Designing a minibinder against an Actinomycetes PIN domain-containing protein

Target sequence: MARTRSRLSAGTVVLDCEGLVKWCEADQRVTAFVREAQDNDFRVVVSAMTPIEAQDVRVRSDRLRWHLSRLKVEPVTEGISSRAVELLRDVRLHGHKYAIDAVVAATALCSVRPAVVLTSDEDDMSRLCGKAVQVVPV

Starting binder, 72 residues: MRRRIKENAEPSEEVKRSVRKMRRLARLLEEGKITYEEFRRRLKEIVRKDPGAIPYYFNFVAEYAEAFEEAR

The two are predicted to dock like this:
Amino acid sequence: MARTRSRLSAGTVVLDCEGLVKWCEADQRVTAFVREAQDNDFRVVVSAMTPIEAQDVRVRSDRLRWHLSRLKVEPVTEGISSRAVELLRDVRLHGHKYAIDAVVAATALCSVRPAVVLTSDEDDMSRLCGKAVQVVPV
Amino acid sequence: MRRRIKENAEPSEEVKRSVRKMRRLARLLEEGKITYEEFRRRLKEIVRKDPGAIPYYFNFVAEYAEAFEEAR
């Protein structure tokens, strides 16, 4: 009932690790993108894997926590895990090297459409997402 | 070989027209014929009238991010 009564967002923007870190660093491109997405009723999300990947690289923990409080952290469910396995198989990429990218792609594919992934690695993300998700480089 | 790629719908003719308008505005900006404010305002007007173009609008926001900074 709640799900069918709740208004869905107009779409989803998924940040990969570099996207999240650049947002924390106030990067001009990422900041403009996130603001415009939110202004257009797109939900900004990250996979639960993404904060793990971002920990203690270039961003202070308090800065990261502040930004994470302003978006949705999507759990890595069994469904998302299964989808990520399928994506890796379809493009013949090894899981131990590409697990996080595959989870990000799967998160976008399972999100409210239209979905957009903001990433520093357009090539790998586009291979994983195919045509179903728009990939925007940063 | 997997046959089926889920049809992420090919953009409607309306959305395609909106994207062409946005590309035209980007050319005008690059040529110095309109200001950042005019570019931003006219892009937002296109998407207000055609919400289906919003994902494509994001490409222009990312490409021309300086036009979307707060002015002082």

Every structure and binding outcome here is a computed prediction, and none has been measured.

1. Problem: The first mutant is R2->H + A62->P. The binder's R2, in a loop, has no lasting target contact, while A62, in its third helix, hydrogen-bonds through the backbone to the target's R29. Is the mutant predicted to bind more strongly than the incumbent, the best design so far? Solution: No, far more weakly. The prediction finds no reliable pose. Proline probably disrupts the helix, though the swaps are not tested separately.

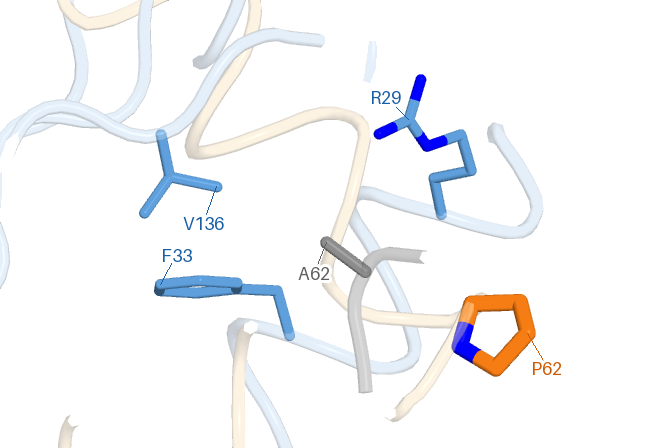
A62->P overlaid on the earlier pose near R29, F33 and V136, with the old side chain gray, the new one orange and target residues blue. In every panel, a dashed line is a polar contact in that particular model; a bond that most other predictions lack is treated as absent in the text.

2. Problem: The binder's F68 rests against the target's E36 and makes a backbone hydrogen bond to R35. Does F68->Y improve predicted binding? Solution: Yes, and it becomes the incumbent. The pose shifts and Y68 has no lasting target contact. The binder's R40 replaces K44 as salt-bridge partner of the target's E36, and its F58 reaches the target's N40. The benefit may come from this repositioning.

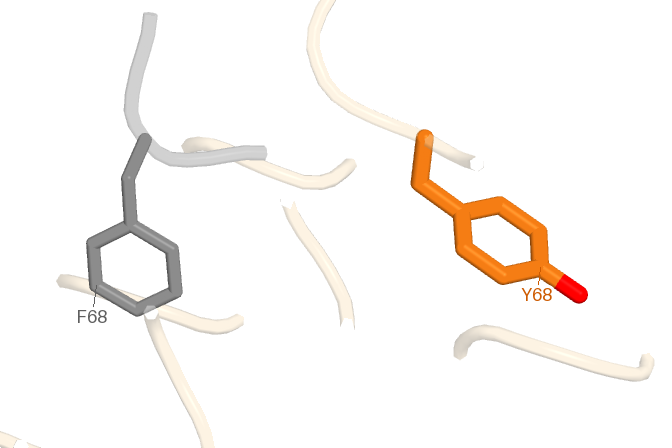
F68->Y with the old binder overlaid on the new pose and no target residue near enough to draw.

3. Problem: The binder's A62 now lies against the target's R29 and F33, and its E66 grazes the target's Q28. Is A62->T + E66->L a help, a hindrance or neither for predicted binding? Solution: A hindrance, so the incumbent stays. T62 hydrogen-bonds to R29 and touches A32 and F33, and L66 meets Q28. However, the pose shifts and the binder's A65 loses its backbone hydrogen bond to Q28. Threonine may be too bulky here.

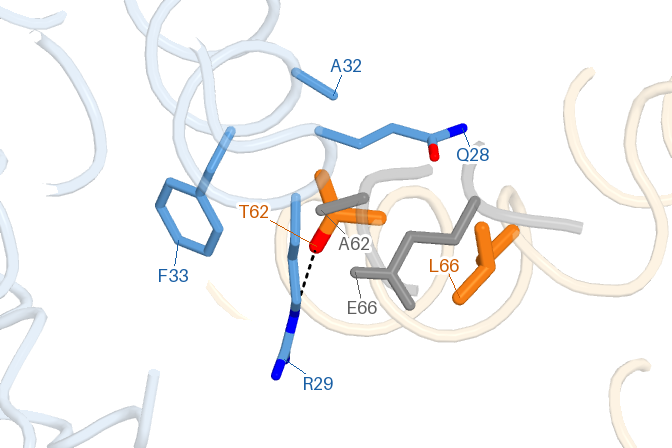
A62->T + E66->L beside target Q28, R29, A32 and F33.

4. Problem: A62->V alone changes the same binder alanine, beside the target's R29 and F33. True or false: it is expected to outperform the incumbent. Solution: False, it falls far behind, with no dependable pose. Valine and threonine both branch close to the backbone, which suggests that this helical position needs something smaller.

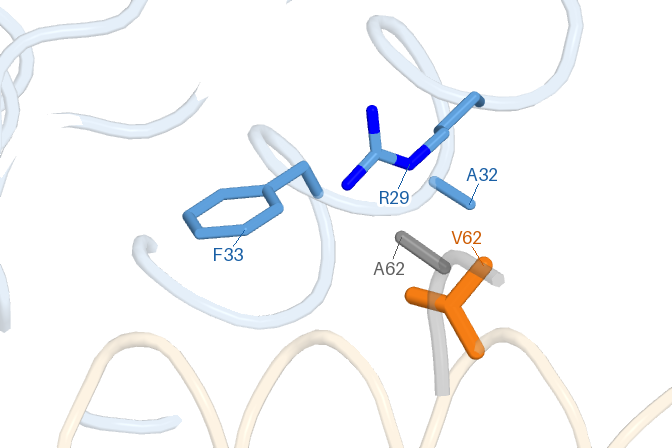
A62->V beside target R29, A32 and F33.

5. Problem: In the binder's third helix, P55 touches the target's V116 and Q134, and V61 touches E36. Is P55->T + V61->I a stronger binder in the prediction? Solution: Yes, and both swaps carry forward. T55 hydrogen-bonds to Q134 and nestles against F42, P114 and V116, while I61 only skims E36. The binder's E63 also gains a salt bridge to the target's R29. Threonine's methyl and hydroxyl plausibly suit this mixed nonpolar and polar patch, although neither swap is isolated.

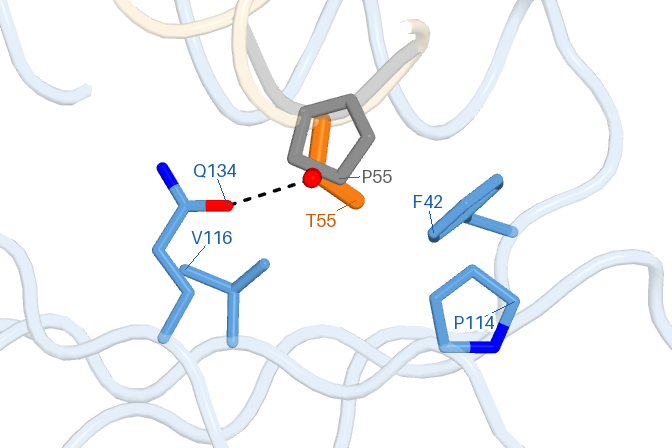
P55->T among target F42, P114, V116 and Q134.

6. Problem: The binder's loop residue E10 forms a salt bridge with the target's K131, and its N59 hydrogen-bonds to R29 and touches V136. Does modelled binding improve with E10->N + N59->D? Solution: Yes, and this mutant becomes the incumbent. N10 still touches K131, and D59 lies against F33 and V136. Both old polar links disappear, but the binder's T55 adds a backbone hydrogen bond to Q134 and its R3 reaches the target's P137. Better seating along that target strand may explain the gain.

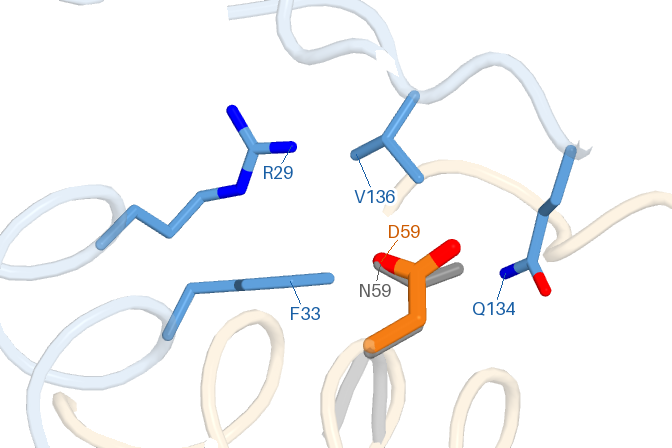
N59->D beside target R29, F33, Q134 and V136.

7. Problem: The binder's T55 hydrogen-bonds to Q134 beside the target's F42, P114 and V116, and its F58 is surrounded by the target's F33, E36, A37, N40 and F42. What is your verdict on T55->I + F58->Y: help, hindrance or neither? Solution: A large predicted hindrance, leaving no trustworthy pose. Isoleucine lacks threonine's hydrogen-bonding hydroxyl, while tyrosine adds one in a snug pocket. Either could be responsible.

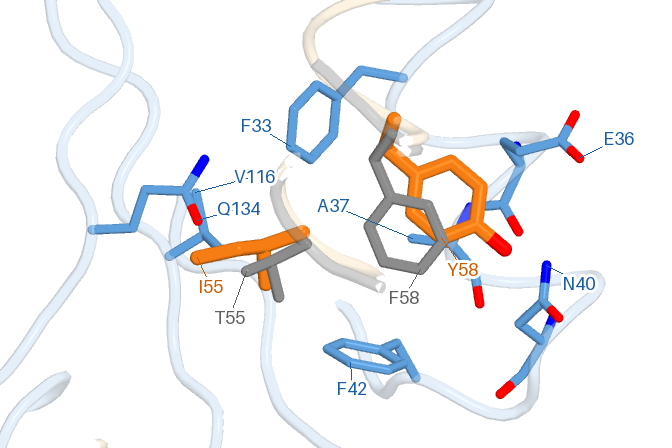
T55->I + F58->Y overlaid on the earlier pose near target F33, E36, A37, N40, F42, V116 and Q134.

8. Problem: K44, in the binder's second helix, now only brushes the target's E36. True or false: K44->R would beat the incumbent in predicted binding. Solution: False, the two roughly tie and the incumbent stays. R44 makes no lasting contact, perhaps because the binder's R40 already pairs with E36.

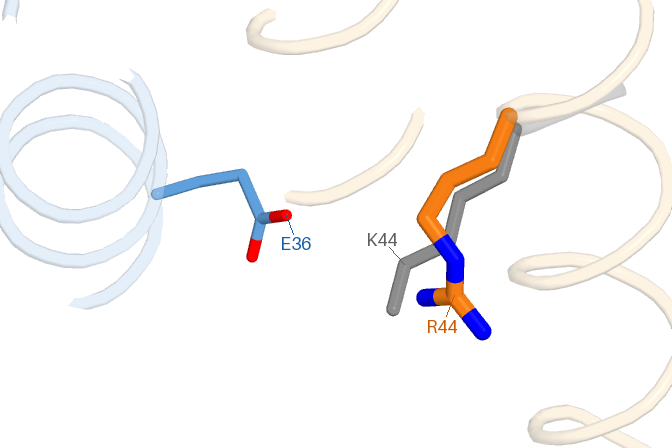
K44->R near target E36.

9. Problem: The binder's Y57 leans on the target's E36 and hydrogen-bonds to it, while its D59 touches F33 and V136. Is Y57->F + D59->E predicted to be stronger? Solution: No, about equivalent, and it is set aside. F57 keeps the E36 contact without the hydrogen bond, while E59 keeps its neighbours and hydrogen-bonds to the target's Q134. The changes may offset each other, or both may matter little.

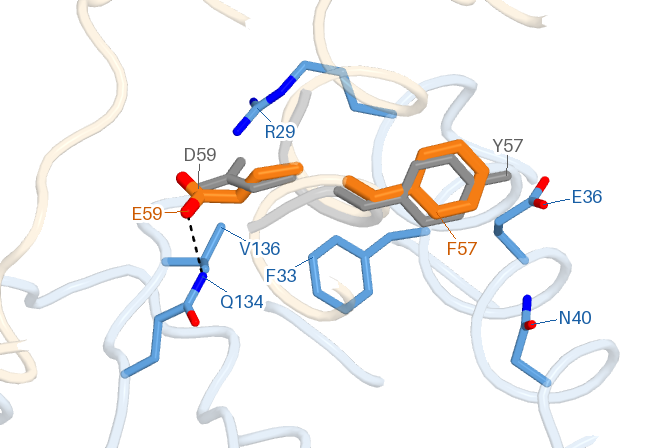
Y57->F + D59->E near target R29, F33, E36, N40, Q134 and V136.

10. Problem: The binder's Y56 rests on the target's Q134, and its E69 is just within reach of Q28. Does Y56->F + E69->K improve computed binding? Solution: No, it is on a par, so the incumbent remains. F56 keeps the Q134 contact, suggesting that the hydroxyl is dispensable. K69 sits near the target's similarly charged R35 at no evident net cost.

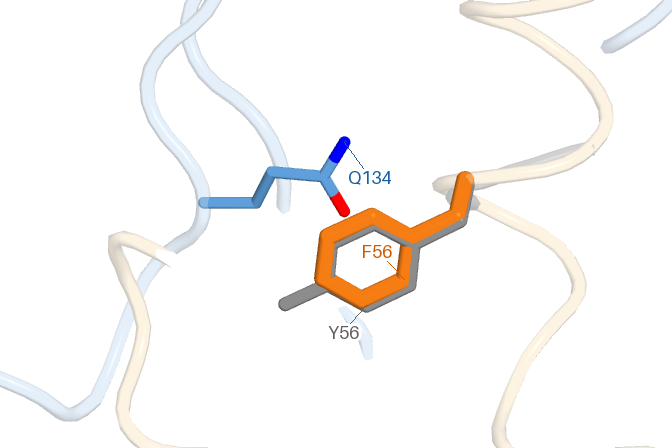
Y56->F beside target Q134.

11. Problem: The binder's loop residue N8 touches the target's V135 and hydrogen-bonds to its backbone, while N10 touches K131. Would you call N8->S + N10->Q a help, a hindrance or neither? Solution: Neither in the prediction, and both swaps are dropped. The binder's T55 loses its backbone bond to Q134, but S8 keeps the V135 hydrogen bond and Q10 stays against K131. These polar replacements seem to do much the same job.

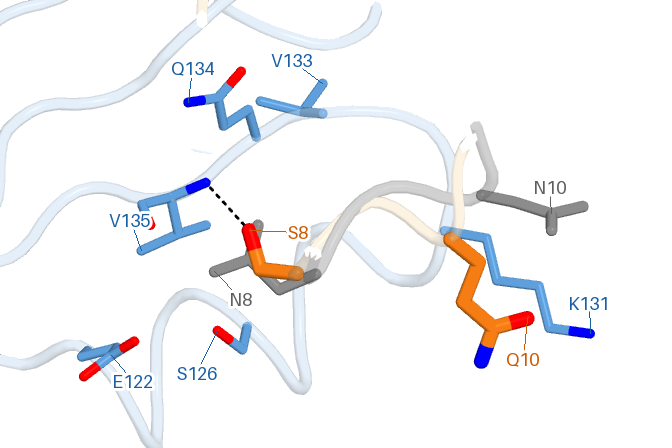
N8->S + N10->Q near target E122, S126, K131, V133, Q134 and V135.

12. Problem: The binder's T55 holds the target's Q134 through side-chain and backbone hydrogen bonds, and its I61 touches E36. True or false: T55->M + I61->H is expected to outperform the incumbent. Solution: False, it does far worse. M55 spreads across the target's F42, P114, A115, V116 and Q134 without those bonds, and H61 touches A32 and E36. The binder's Y56 and D59 lose their contacts. Extra bulk may unseat the helix, though either swap could be to blame.

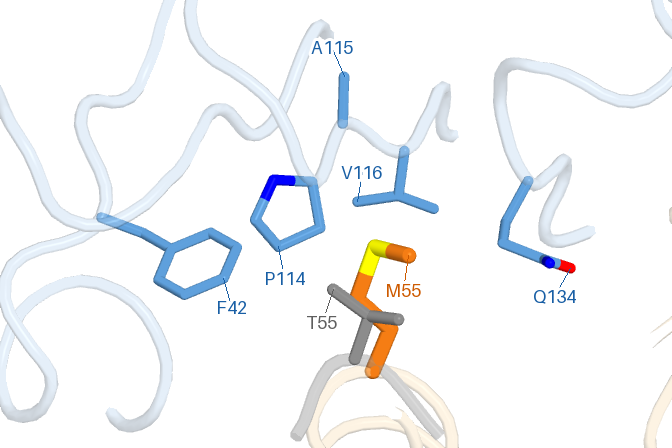
T55->M among target F42, P114, A115, V116 and Q134.

13. Problem: The binder's loop residue A9 touches the target's Q134, and its D59 touches F33 and V136. Is A9->P + D59->E modelled as the stronger binder? Solution: No, they are about equal, and the incumbent stays. P9 touches K131 and V133 instead, while E59 gives up F33 and hydrogen-bonds to Q134. The loop apparently accommodates proline, and glutamate at 59 again brings no net gain.

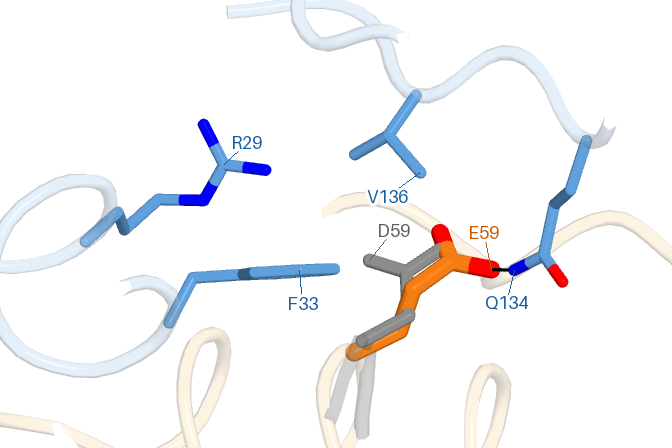
D59->E beside target R29, F33, Q134 and V136.

14. Problem: The binder's A9 sits against the target's Q134, and its F58 fills the pocket formed by the target's F33, E36, A37, N40 and F42. Does predicted binding improve with A9->R + F58->E? Solution: No, it declines sharply, and no credible pose emerges. Replacing an aromatic ring with a negative charge beside nonpolar residues and E36 is the likelier cause, but R9 may contribute.

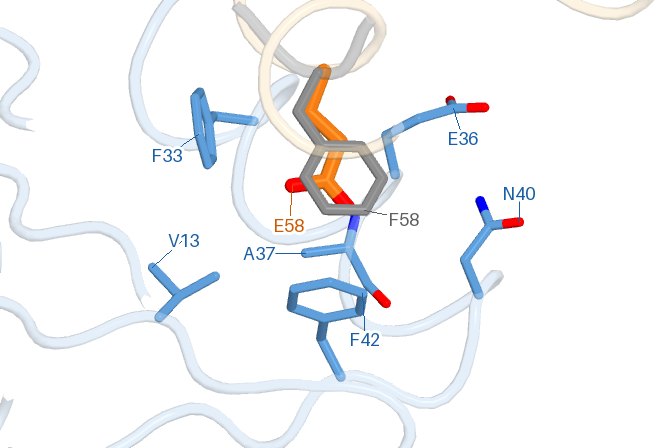
F58->E overlaid on the earlier pose near target V13, F33, E36, A37, N40 and F42.

15. Problem: The binder's Y56 lies against the target's Q134, and its E66 against Q28. Is Y56->D + E66->F a help, a hindrance or neither? Solution: A predicted hindrance, so the incumbent stands. F66 keeps the Q28 contact, but D56 hardly reaches Q134. The binder also loses its N8 hydrogen bond to V135 and its T55 backbone bond to Q134. The ring at 56 may support these contacts, though both mutants with a nonpolar residue at 66 fare worse too.

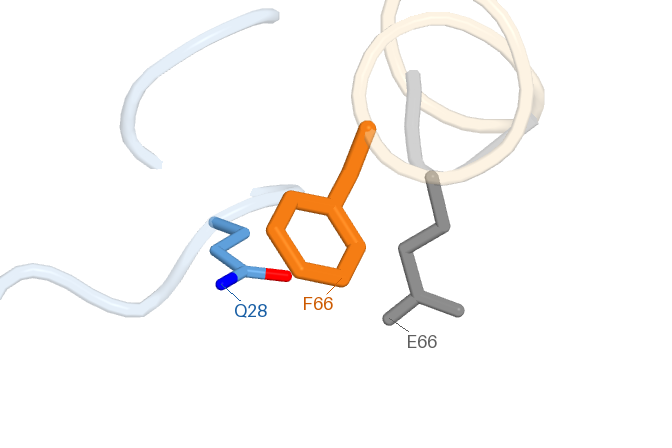
E66->F beside target Q28.

16. Problem: P51, in the binder's third helix, has no lasting target contact. True or false: P51->R would outperform the incumbent in the prediction. Solution: False, they roughly tie and the swap is not kept. R51 only grazes the target's N40, so this position probably lies too far out to matter.

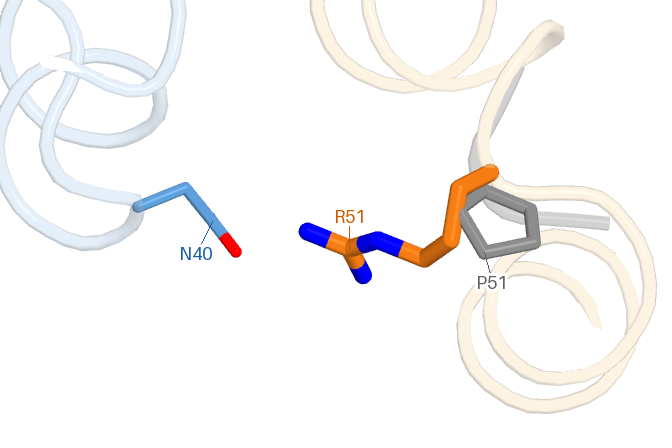
P51->R near target N40.

The overall best is mutant 6, which carries E10->N + P55->T + N59->D + V61->I + F68->Y. It has a confidently modelled interface and is predicted to bind far better than the starting binder.

Final sequence: MRRRIKENANPSEEVKRSVRKMRRLARLLEEGKITYEEFRRRLKEIVRKDPGAITYYFDFIAEYAEAYEEAR

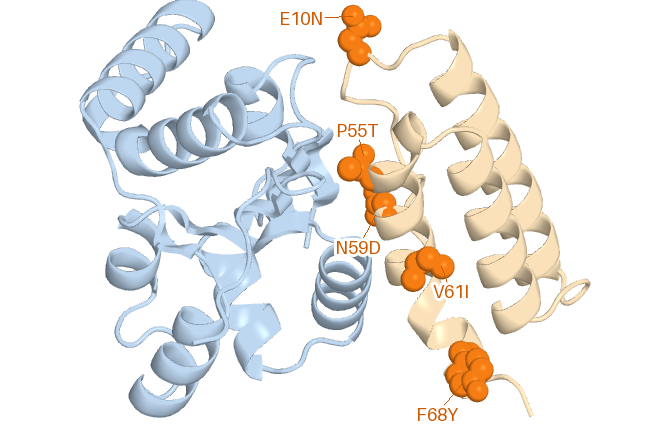
The final complex, with the target pale blue, the binder pale orange and side chains that differ from the start as orange spheres.

The predictions favor a binder whose third helix carries the interface. They favor phenylalanine at binder position 58, in the pocket around the target's F33, A37 and F42, and threonine at 55, combining nonpolar contact with hydrogen bonds to the target's Q134. Position 62 appears to need a small side chain like alanine against the target's R29, A32 and F33.

Around this core, the favored binder has aromatic rings at 56 and 57, aspartate or glutamate at 59, and polar loop residues at 8 and 10 facing the target's V135 and K131. Its K6, R40 and E63 form salt bridges with the target's E122, E36 and R29, respectively. Tyrosine is preferred at binder position 68 despite making no lasting contact.

The clearest swap to avoid is valine at 62. The predictions also disfavor proline or threonine there, larger nonpolar residues at 55, tyrosine or glutamate at 58, aspartate at 56 and nonpolar residues at 66, although each of these appears only alongside another swap.